# Recognizing a loop-rich site on a dinitrogenase cofactor biosynthesis domain

A surface that mixes aromatic rings, charged side chains and exposed backbone poses a problem: a binder must cover its greasy patches without stranding its polar groups. The site considered here, built mostly of loops, belongs to a dinitrogenase iron-molybdenum cofactor biosynthesis domain-containing protein from Ignavibacteriota. All structures and outcomes below are computed, and none has been tested experimentally.

Target sequence: MKLLAIPNFGERISPRLDYAESLHLITVEENSVIKKETIKIIPHNLLDRINLIIGLKPNVVICDGLSDLIYNKLTENKIEVIPWIHGSVNEIIEKYLNGDIQVKATKI

Starting binder: DKKIEYIIDSSIYFIDYYYPKVKDDEAKINELFNLIYEYLEMRLDDIDLVKKVYKKVKKKFKKKYGVEVPNN

The predicted pose of the binder on its target:
Amino acid sequence: MKLLAIPNFGERISPRLDYAESLHLITVEENSVIKKETIKIIPHNLLDRINLIIGLKPNVVICDGLSDLIYNKLTENKIEVIPWIHGSVNEIIEKYLNGDIQVKATKI
Amino acid sequence: DKKIEYIIDSSIYFIDYYYPKVKDDEAKINELFNLIYEYLEMRLDDIDLVKKVYKKVKKKFKKKYGVEVPNN
């Protein structure tokens, strides 16, 4: 069972993780969606917004743009990050379930 | 390139969502475009390419909304 977190504006992934209005939480088991939930990101400052995400303890964050600082903070808390993803949330969920989104080895 | 097309599309989507909410406040319009420029820097490795793509985003904005970006 895995918990996915996808930051979004409306129906599409947010261009920036640090400026998203909400977070889709998707519980996945054996390539099936078990639960979907949307949480509004209410904290106004960056640190509180990132700590909110960490506190939800997702296994994977799928996002578009993010800074190296935020990337490191998420991975330090044992959260897998799949960055640079484009599309609607539903398209991204389908690609994840089909294995079409792969964790890119960090270029660090 | 399809990657550049996606990046421009994401930038325009961000503008379409926020610009109507901030169009009467020049400082907030400038902040919006700073956020877009930073997004381009996150996605693109080459500063010359960042500047080129940003010009394309501003051109599409002007064509769609009929106004210049402040602080050209």
């Amino acid at each position: 069972m895995k918990l996915l977190a996808i930051p979004n504006f409306g129906e599409r992934i947010s261009p920036r993780l640090d400026y998203a209005e909400s977070l889709h939480l998707i519980t996945v088991e054996e390539n099936s969606v078990i639960k979907k939930e949307t949480i509004k990101i209410i904290p106004h400052n960056l640190l509180d917004r990132i700590n909110l995400i960490i506190g939800l303890k997702p296994n994977v964050v799928i996002c578009d743009g993010l800074s190296d600082l935020i990337y490191n903070k998420l991975t330090e808390n044992k959260i897998e990050v799949i960055p640079w993803i484009h599309g609607s949330v539903n398209e991204i969920i389908e690609k994840y379930l089909n294995g079409d989104i792969q964790v890119k080895a960090t270029k660090i | 390139d399809k990657k550049i097309e996606y990046i421009i599309d994401s930038s325009i989507y961000f503008i379409d969502y926020y610009y109507p909410k901030v169009k009467d406040d020049e400082a907030k319009i400038n902040e919006l475009f700073n956020l877009i420029y930073e997004y381009l820097e996150m996605r693109l490795d080459d500063i010359d390419l960042v500047k080129k793509v940003y010009k394309k985003v501003k051109k599409k904005f002007k064509k769609k909304y009929g106004v210049e970006v402040p602080n050209n």

The 72-residue binder meets the site with two helices. Each variant is compared with the reference, the best design so far, which is initially the starting binder. All substitutions are in the binder.

## Arg43 to Met

Arg43, on the second helix, forms a salt bridge with target Asp64 and rests against target Trp84. Computed binding goes down with Met, and the variant cannot be placed reliably. Met could still cover a ring but cannot pair with a carboxylate, which may explain the loss.

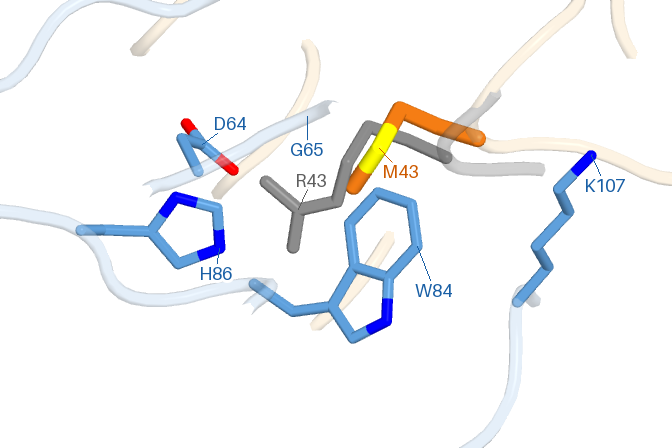
Arg43 to Met near target Asp64 and Trp84, with the old side chain gray, the new one orange and target residues blue. Throughout, dashed lines are the polar contacts of just the one model drawn; the text goes by what most predictions agree on, which may be fewer bonds.

## Leu35 to Met and Glu38 to Lys

On the second helix, Leu35 touches target Tyr19 and hydrogen-bonds through its backbone to target Arg16, the salt-bridge partner of Glu38. The pair is computed to be unfavorable, leaving the binding geometry uncertain. Lys may repel the arginine, though Met could also contribute.

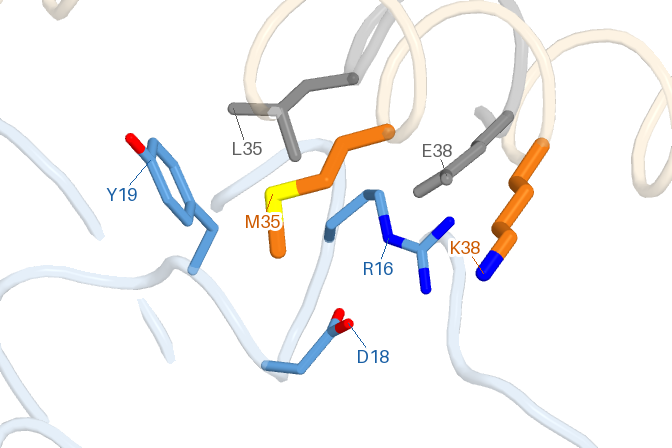
Leu35 to Met and Glu38 to Lys, beside target Arg16 and Tyr19.

## Ser10 to Ala and Arg43 to His

Ser10, on the first helix, hydrogen-bonds to target His86, while Arg43 engages target Asp64 and Trp84. The result is a predicted loss, without a dependable model of the complex. Ala lacks the hydroxyl and His is short and mostly neutral, so either could weaken the polar pairing.

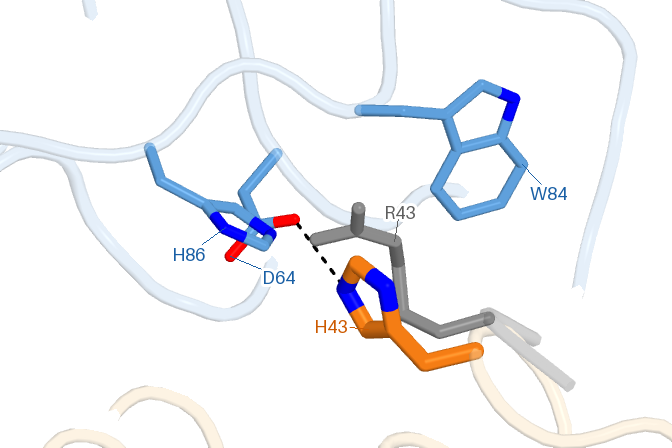
Arg43 to His, with target Asp64, Trp84 and His86.

## Ser10 to Asp and Arg43 to Pro

The same positions change, again involving the contacts with target His86, Asp64 and Trp84. Computed binding goes down sharply, and no clear arrangement emerges. Asp brings negative charge near target Asp64, and Pro may distort the helix while removing the salt bridge.

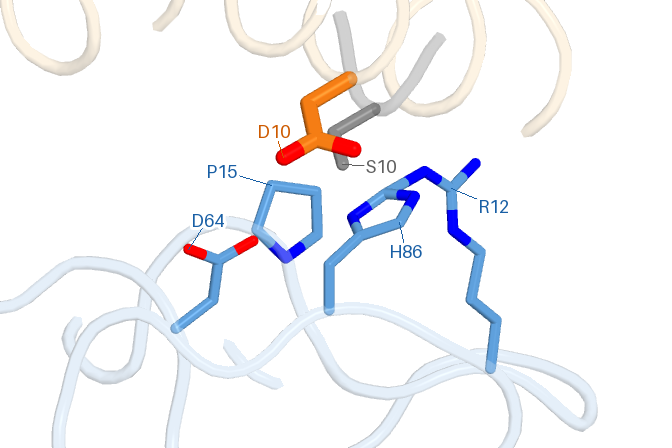
Ser10 to Asp, with target Arg12, Asp64 and His86.

## Tyr13 to Phe and Met42 to Gln

Tyr13, on the first helix, lies against target Phe9 and Arg12 and hydrogen-bonds to the Phe9 backbone. Met42, on the second, covers target Gly65 and Leu66. A large predicted loss follows, with the binder's position unresolved. The missing hydroxyl, a polar amide on a nonpolar patch, or both may be responsible.

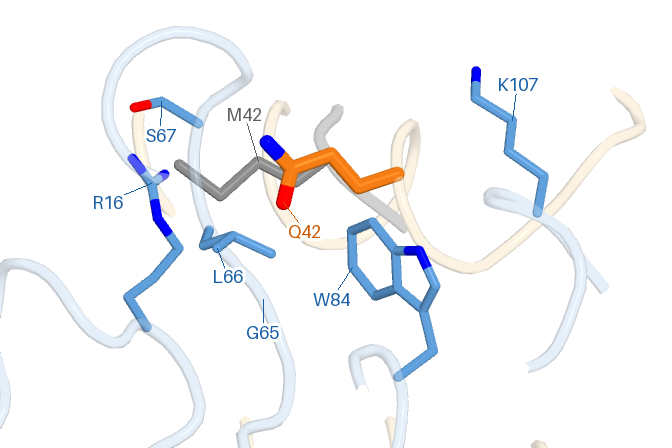
Met42 to Gln, near target Gly65, Leu66 and Ser67.

## Tyr18 to Phe and Glu38 to Leu

Tyr18, on the first helix, contacts target Phe9 and Tyr19, and Glu38 pairs with target Arg16. This variant is computed to be strongly unfavorable and has no trustworthy placement. Leu cannot form the salt bridge, but the lost tyrosine hydroxyl may matter too.

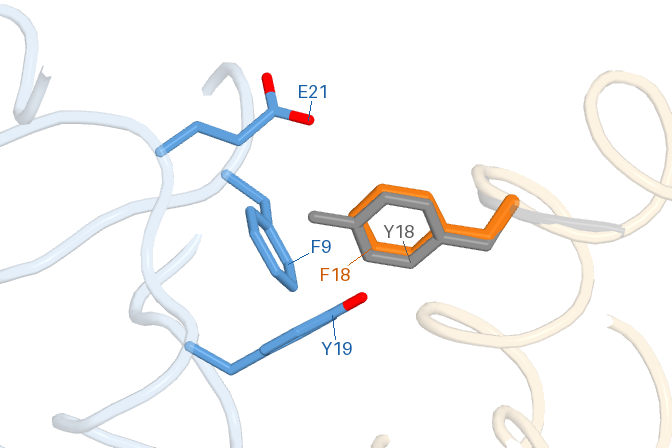
Tyr18 to Phe near target Phe9, Tyr19 and Glu21, with the variant overlaid on the earlier design's pose.

## Tyr39 to Arg

Tyr39, on the second helix, nestles among target Pro15, Arg16, Asp64 and Gly65, hydrogen-bonding to Asp64. With Arg, computed binding drops steeply and the complex is poorly defined. A flexible cation near target Arg16 is probably a poor replacement for a ring that fills this space.

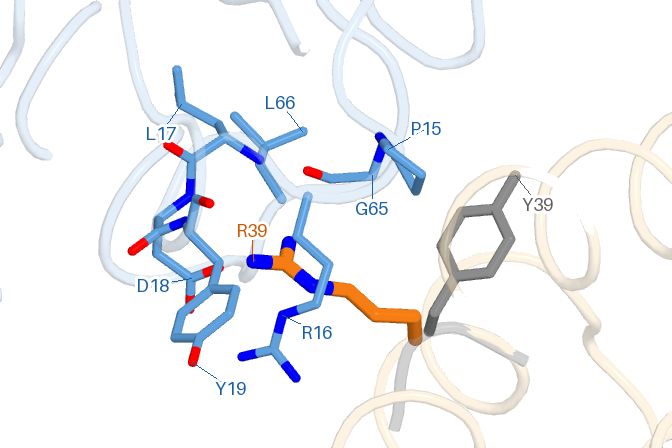
Tyr39 to Arg near target Pro15, Arg16 and Gly65, with the variant overlaid on the earlier design's pose.

## Lys3 to Glu and Ile7 to Met

Neither Lys3 nor Ile7, both early in the first helix, makes lasting contact with the target. Their replacement brings a large predicted gain, and this variant becomes the reference. Glu3 forms a salt bridge with target Lys104, and Met7 reaches target Trp84. Binder Ser10 gains a hydrogen bond to target Asp64, while binder Arg43 loses its bridge there. Charge matching and better coverage of the indole plausibly help, but their shares are unknown.

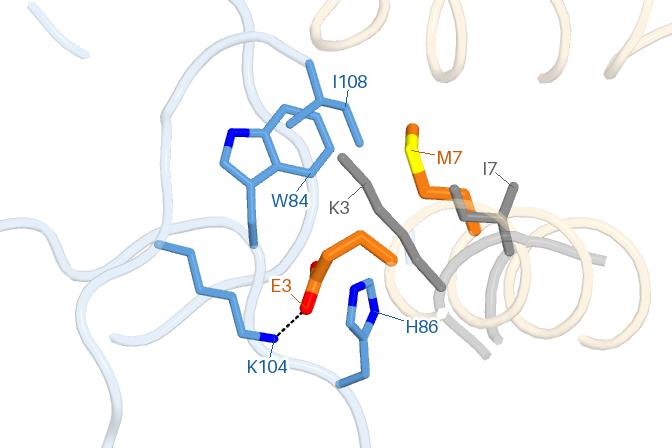
Lys3 to Glu and Ile7 to Met, with target Trp84 and Lys104.

## Met7 to Thr and Tyr13 to Trp

Met7 leans on target Trp84, and Tyr13 contacts target Phe9 and Arg12. The combination is computed to be highly unfavorable. Thr7 no longer holds contact with the target. Trp13 adds target Pro15 but loses the hydrogen bond to the Phe9 backbone, and binder Ser10 loses its hydrogen bonds. Shorter reach at one position and extra bulk at the other may both cost.

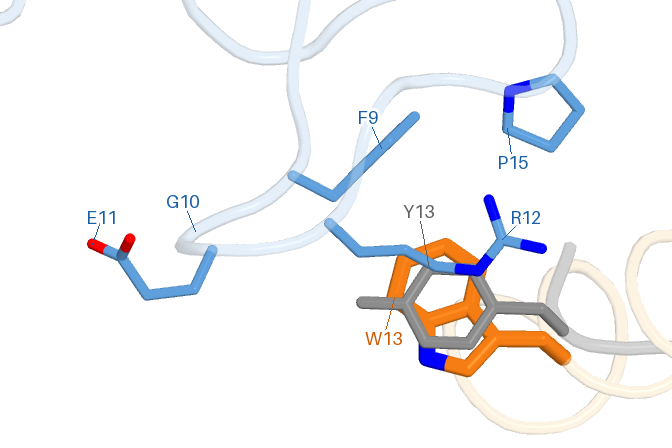
Tyr13 to Trp, with target Phe9, Arg12 and Pro15.

## Glu3 to Ala and Glu41 to Asn

Glu3 pairs with target Lys104, while Glu41, on the second helix, only grazes target Lys107. Computed binding falls substantially. Ala3 merely brushes target Ile108, and Asn41 stays marginal. The lost salt bridge is a likely cause, although both substitutions remove negative charge near target lysines.

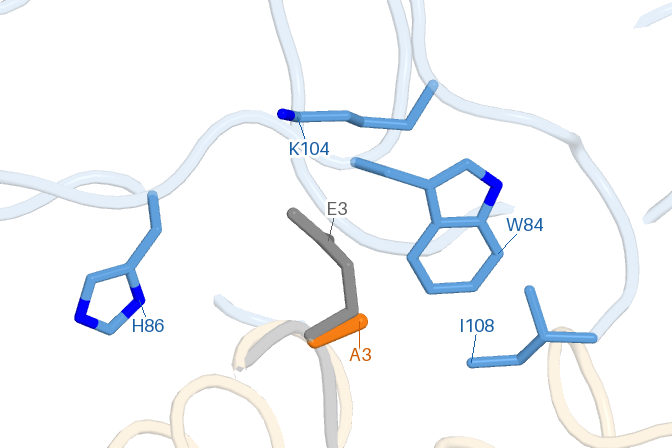
Glu3 to Ala, near target Lys104 and Ile108.

## Leu35 to Arg

In this reference, Leu35 sits against target Arg16 and Tyr19. Arg produces a large predicted loss and no reliable binding geometry. It likely trades a compact nonpolar fit for repulsion from target Arg16.

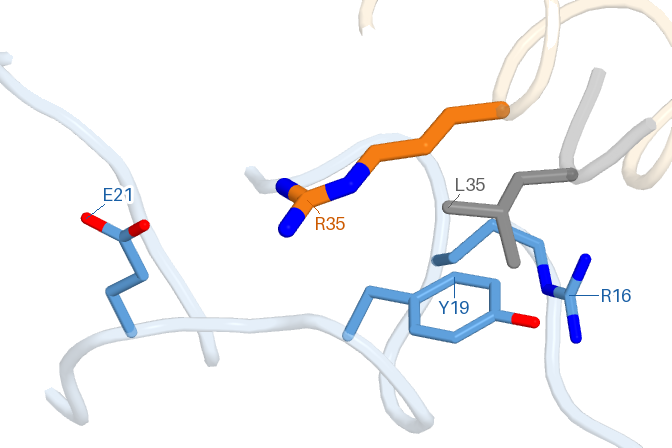
Leu35 to Arg, beside target Arg16 and Tyr19.

## Phe14 to Val

Phe14, on the first helix, spans target Phe9, Pro15 and Tyr19. Val is computed to be strongly unfavorable. It keeps Phe9 and Pro15 but misses Tyr19, and binder Ser10 loses its hydrogen bonds. The smaller side chain probably leaves a gap that unsettles the helix's fit.

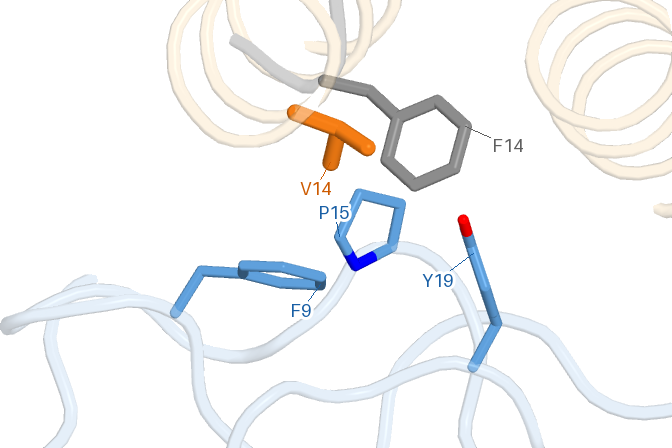
Phe14 to Val, with target Phe9, Pro15 and Tyr19.

## Tyr13 to Leu and Glu31 to Arg

Tyr13 engages both the side chain and backbone of target Phe9, whereas Glu31, on the second helix, just skims target Tyr19. Computed binding goes far down. Leu13 retains only target Arg12, Arg31 has no persistent partner, and binder Ser10 again loses its hydrogen bonds. Removing the phenol is the likelier cause, though it is not tested alone.

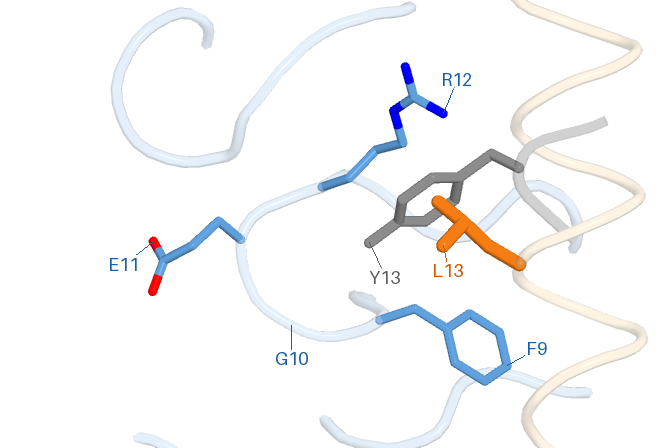
Tyr13 to Leu, near target Phe9 and Arg12.

## Tyr6 to Glu and Tyr17 to Lys

On the first helix, Tyr6 rests on target His86, and Tyr17 touches target Phe9 and hydrogen-bonds to target Glu21. The outcome is a predicted gain, so both substitutions enter the reference. Glu6 keeps the His86 contact and takes over target Lys104 from binder Glu3, perhaps from a better position. Lys17 touches Phe9 but makes no bond to Glu21.

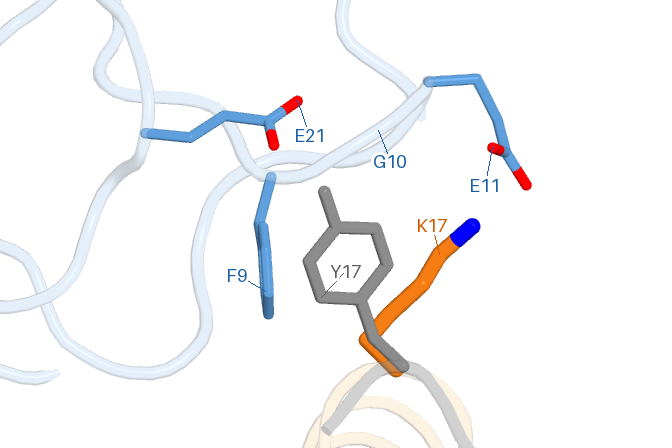
Tyr17 to Lys, with target Phe9 and Glu21.

## Tyr13 to Arg and Glu38 to Arg

Tyr13 now contacts target Phe9, Arg12 and Pro15, and Glu38 still pairs with target Arg16. The predicted loss is large, and the binder's placement becomes uncertain. Each new cation faces a target arginine, so repulsion may compound the loss of the ring and salt bridge.

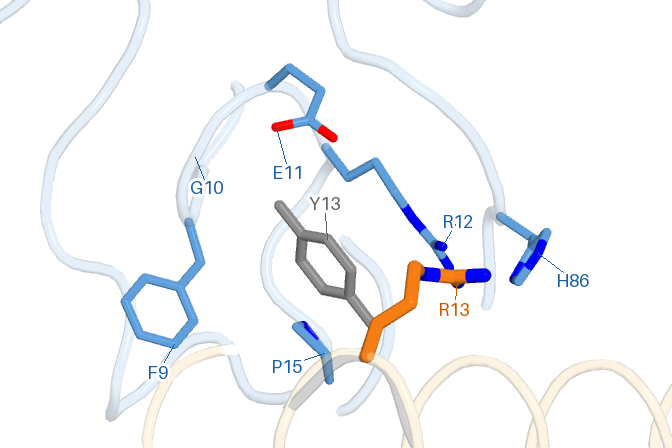
Tyr13 to Arg near target Phe9, Arg12 and Pro15, with the variant overlaid on the earlier design's pose.

## Lys17 to Tyr

Lys17 touches only target Phe9. Computed binding goes up with Tyr, which is carried forward. Tyr17 again hydrogen-bonds to target Glu21, and binder Tyr18 gains hydrogen bonds to Glu21 and the target Tyr19 backbone. A rigid ring seems to position a donor better than a flexible amine does. This reversion also isolates Tyr6 to Glu as the source of the earlier paired gain.

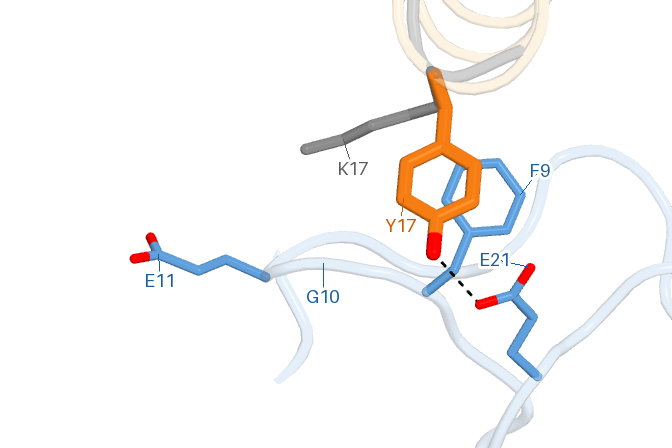
Lys17 to Tyr, with target Phe9 and Glu21.

## Asp45 to Glu

Asp45, in the loop after the second helix, touches target Lys107 and shares a backbone hydrogen bond with target Ile108. Computed binding is essentially unchanged, and the reference keeps Asp. Glu preserves these contacts, presumably because the charge is the same and the hydrogen bond needs no side chain.

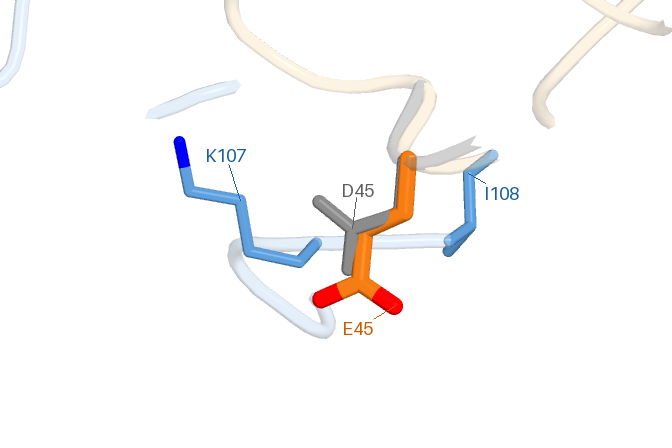
Asp45 to Glu, beside target Lys107 and Ile108.

## The resulting design

The best design differs from the start by Lys3 to Glu, Tyr6 to Glu and Ile7 to Met. Its interface is modelled with confidence, and its predicted binding is far better.

Final binder: DKEIEEMIDSSIYFIDYYYPKVKDDEAKINELFNLIYEYLEMRLDDIDLVKKVYKKVKKKFKKKYGVEVPNN

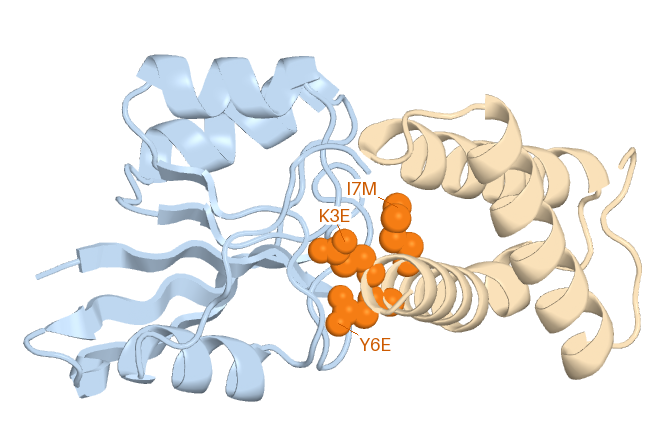
The final complex, with the target pale blue, the binder pale orange and side chains that differ from the start as orange spheres.

## What this target wants

The predictions favor an aromatic core: binder Phe14 across target Phe9, Pro15 and Tyr19, binder Tyr17 reaching target Glu21, and binder Tyr39 bonding to target Asp64. Compact, nonpolar Leu35 suits target Arg16 and Tyr19, and an acid at binder position 6 suits target Lys104.

Evidence from paired substitutions is less specific. It supports binder Tyr13 and Tyr18 around target Phe9, Glu3 near target Lys104, Glu38 opposite target Arg16, Ser10 near target Asp64, and Met7 and Met42 around target Trp84. Arg43 is preferred in the starting design, and position 45 accepts either acid.

The predictions argue against placing cations beside target Arg12 or Arg16, shrinking the central aromatic side chains, or removing polar groups that have partners on the target.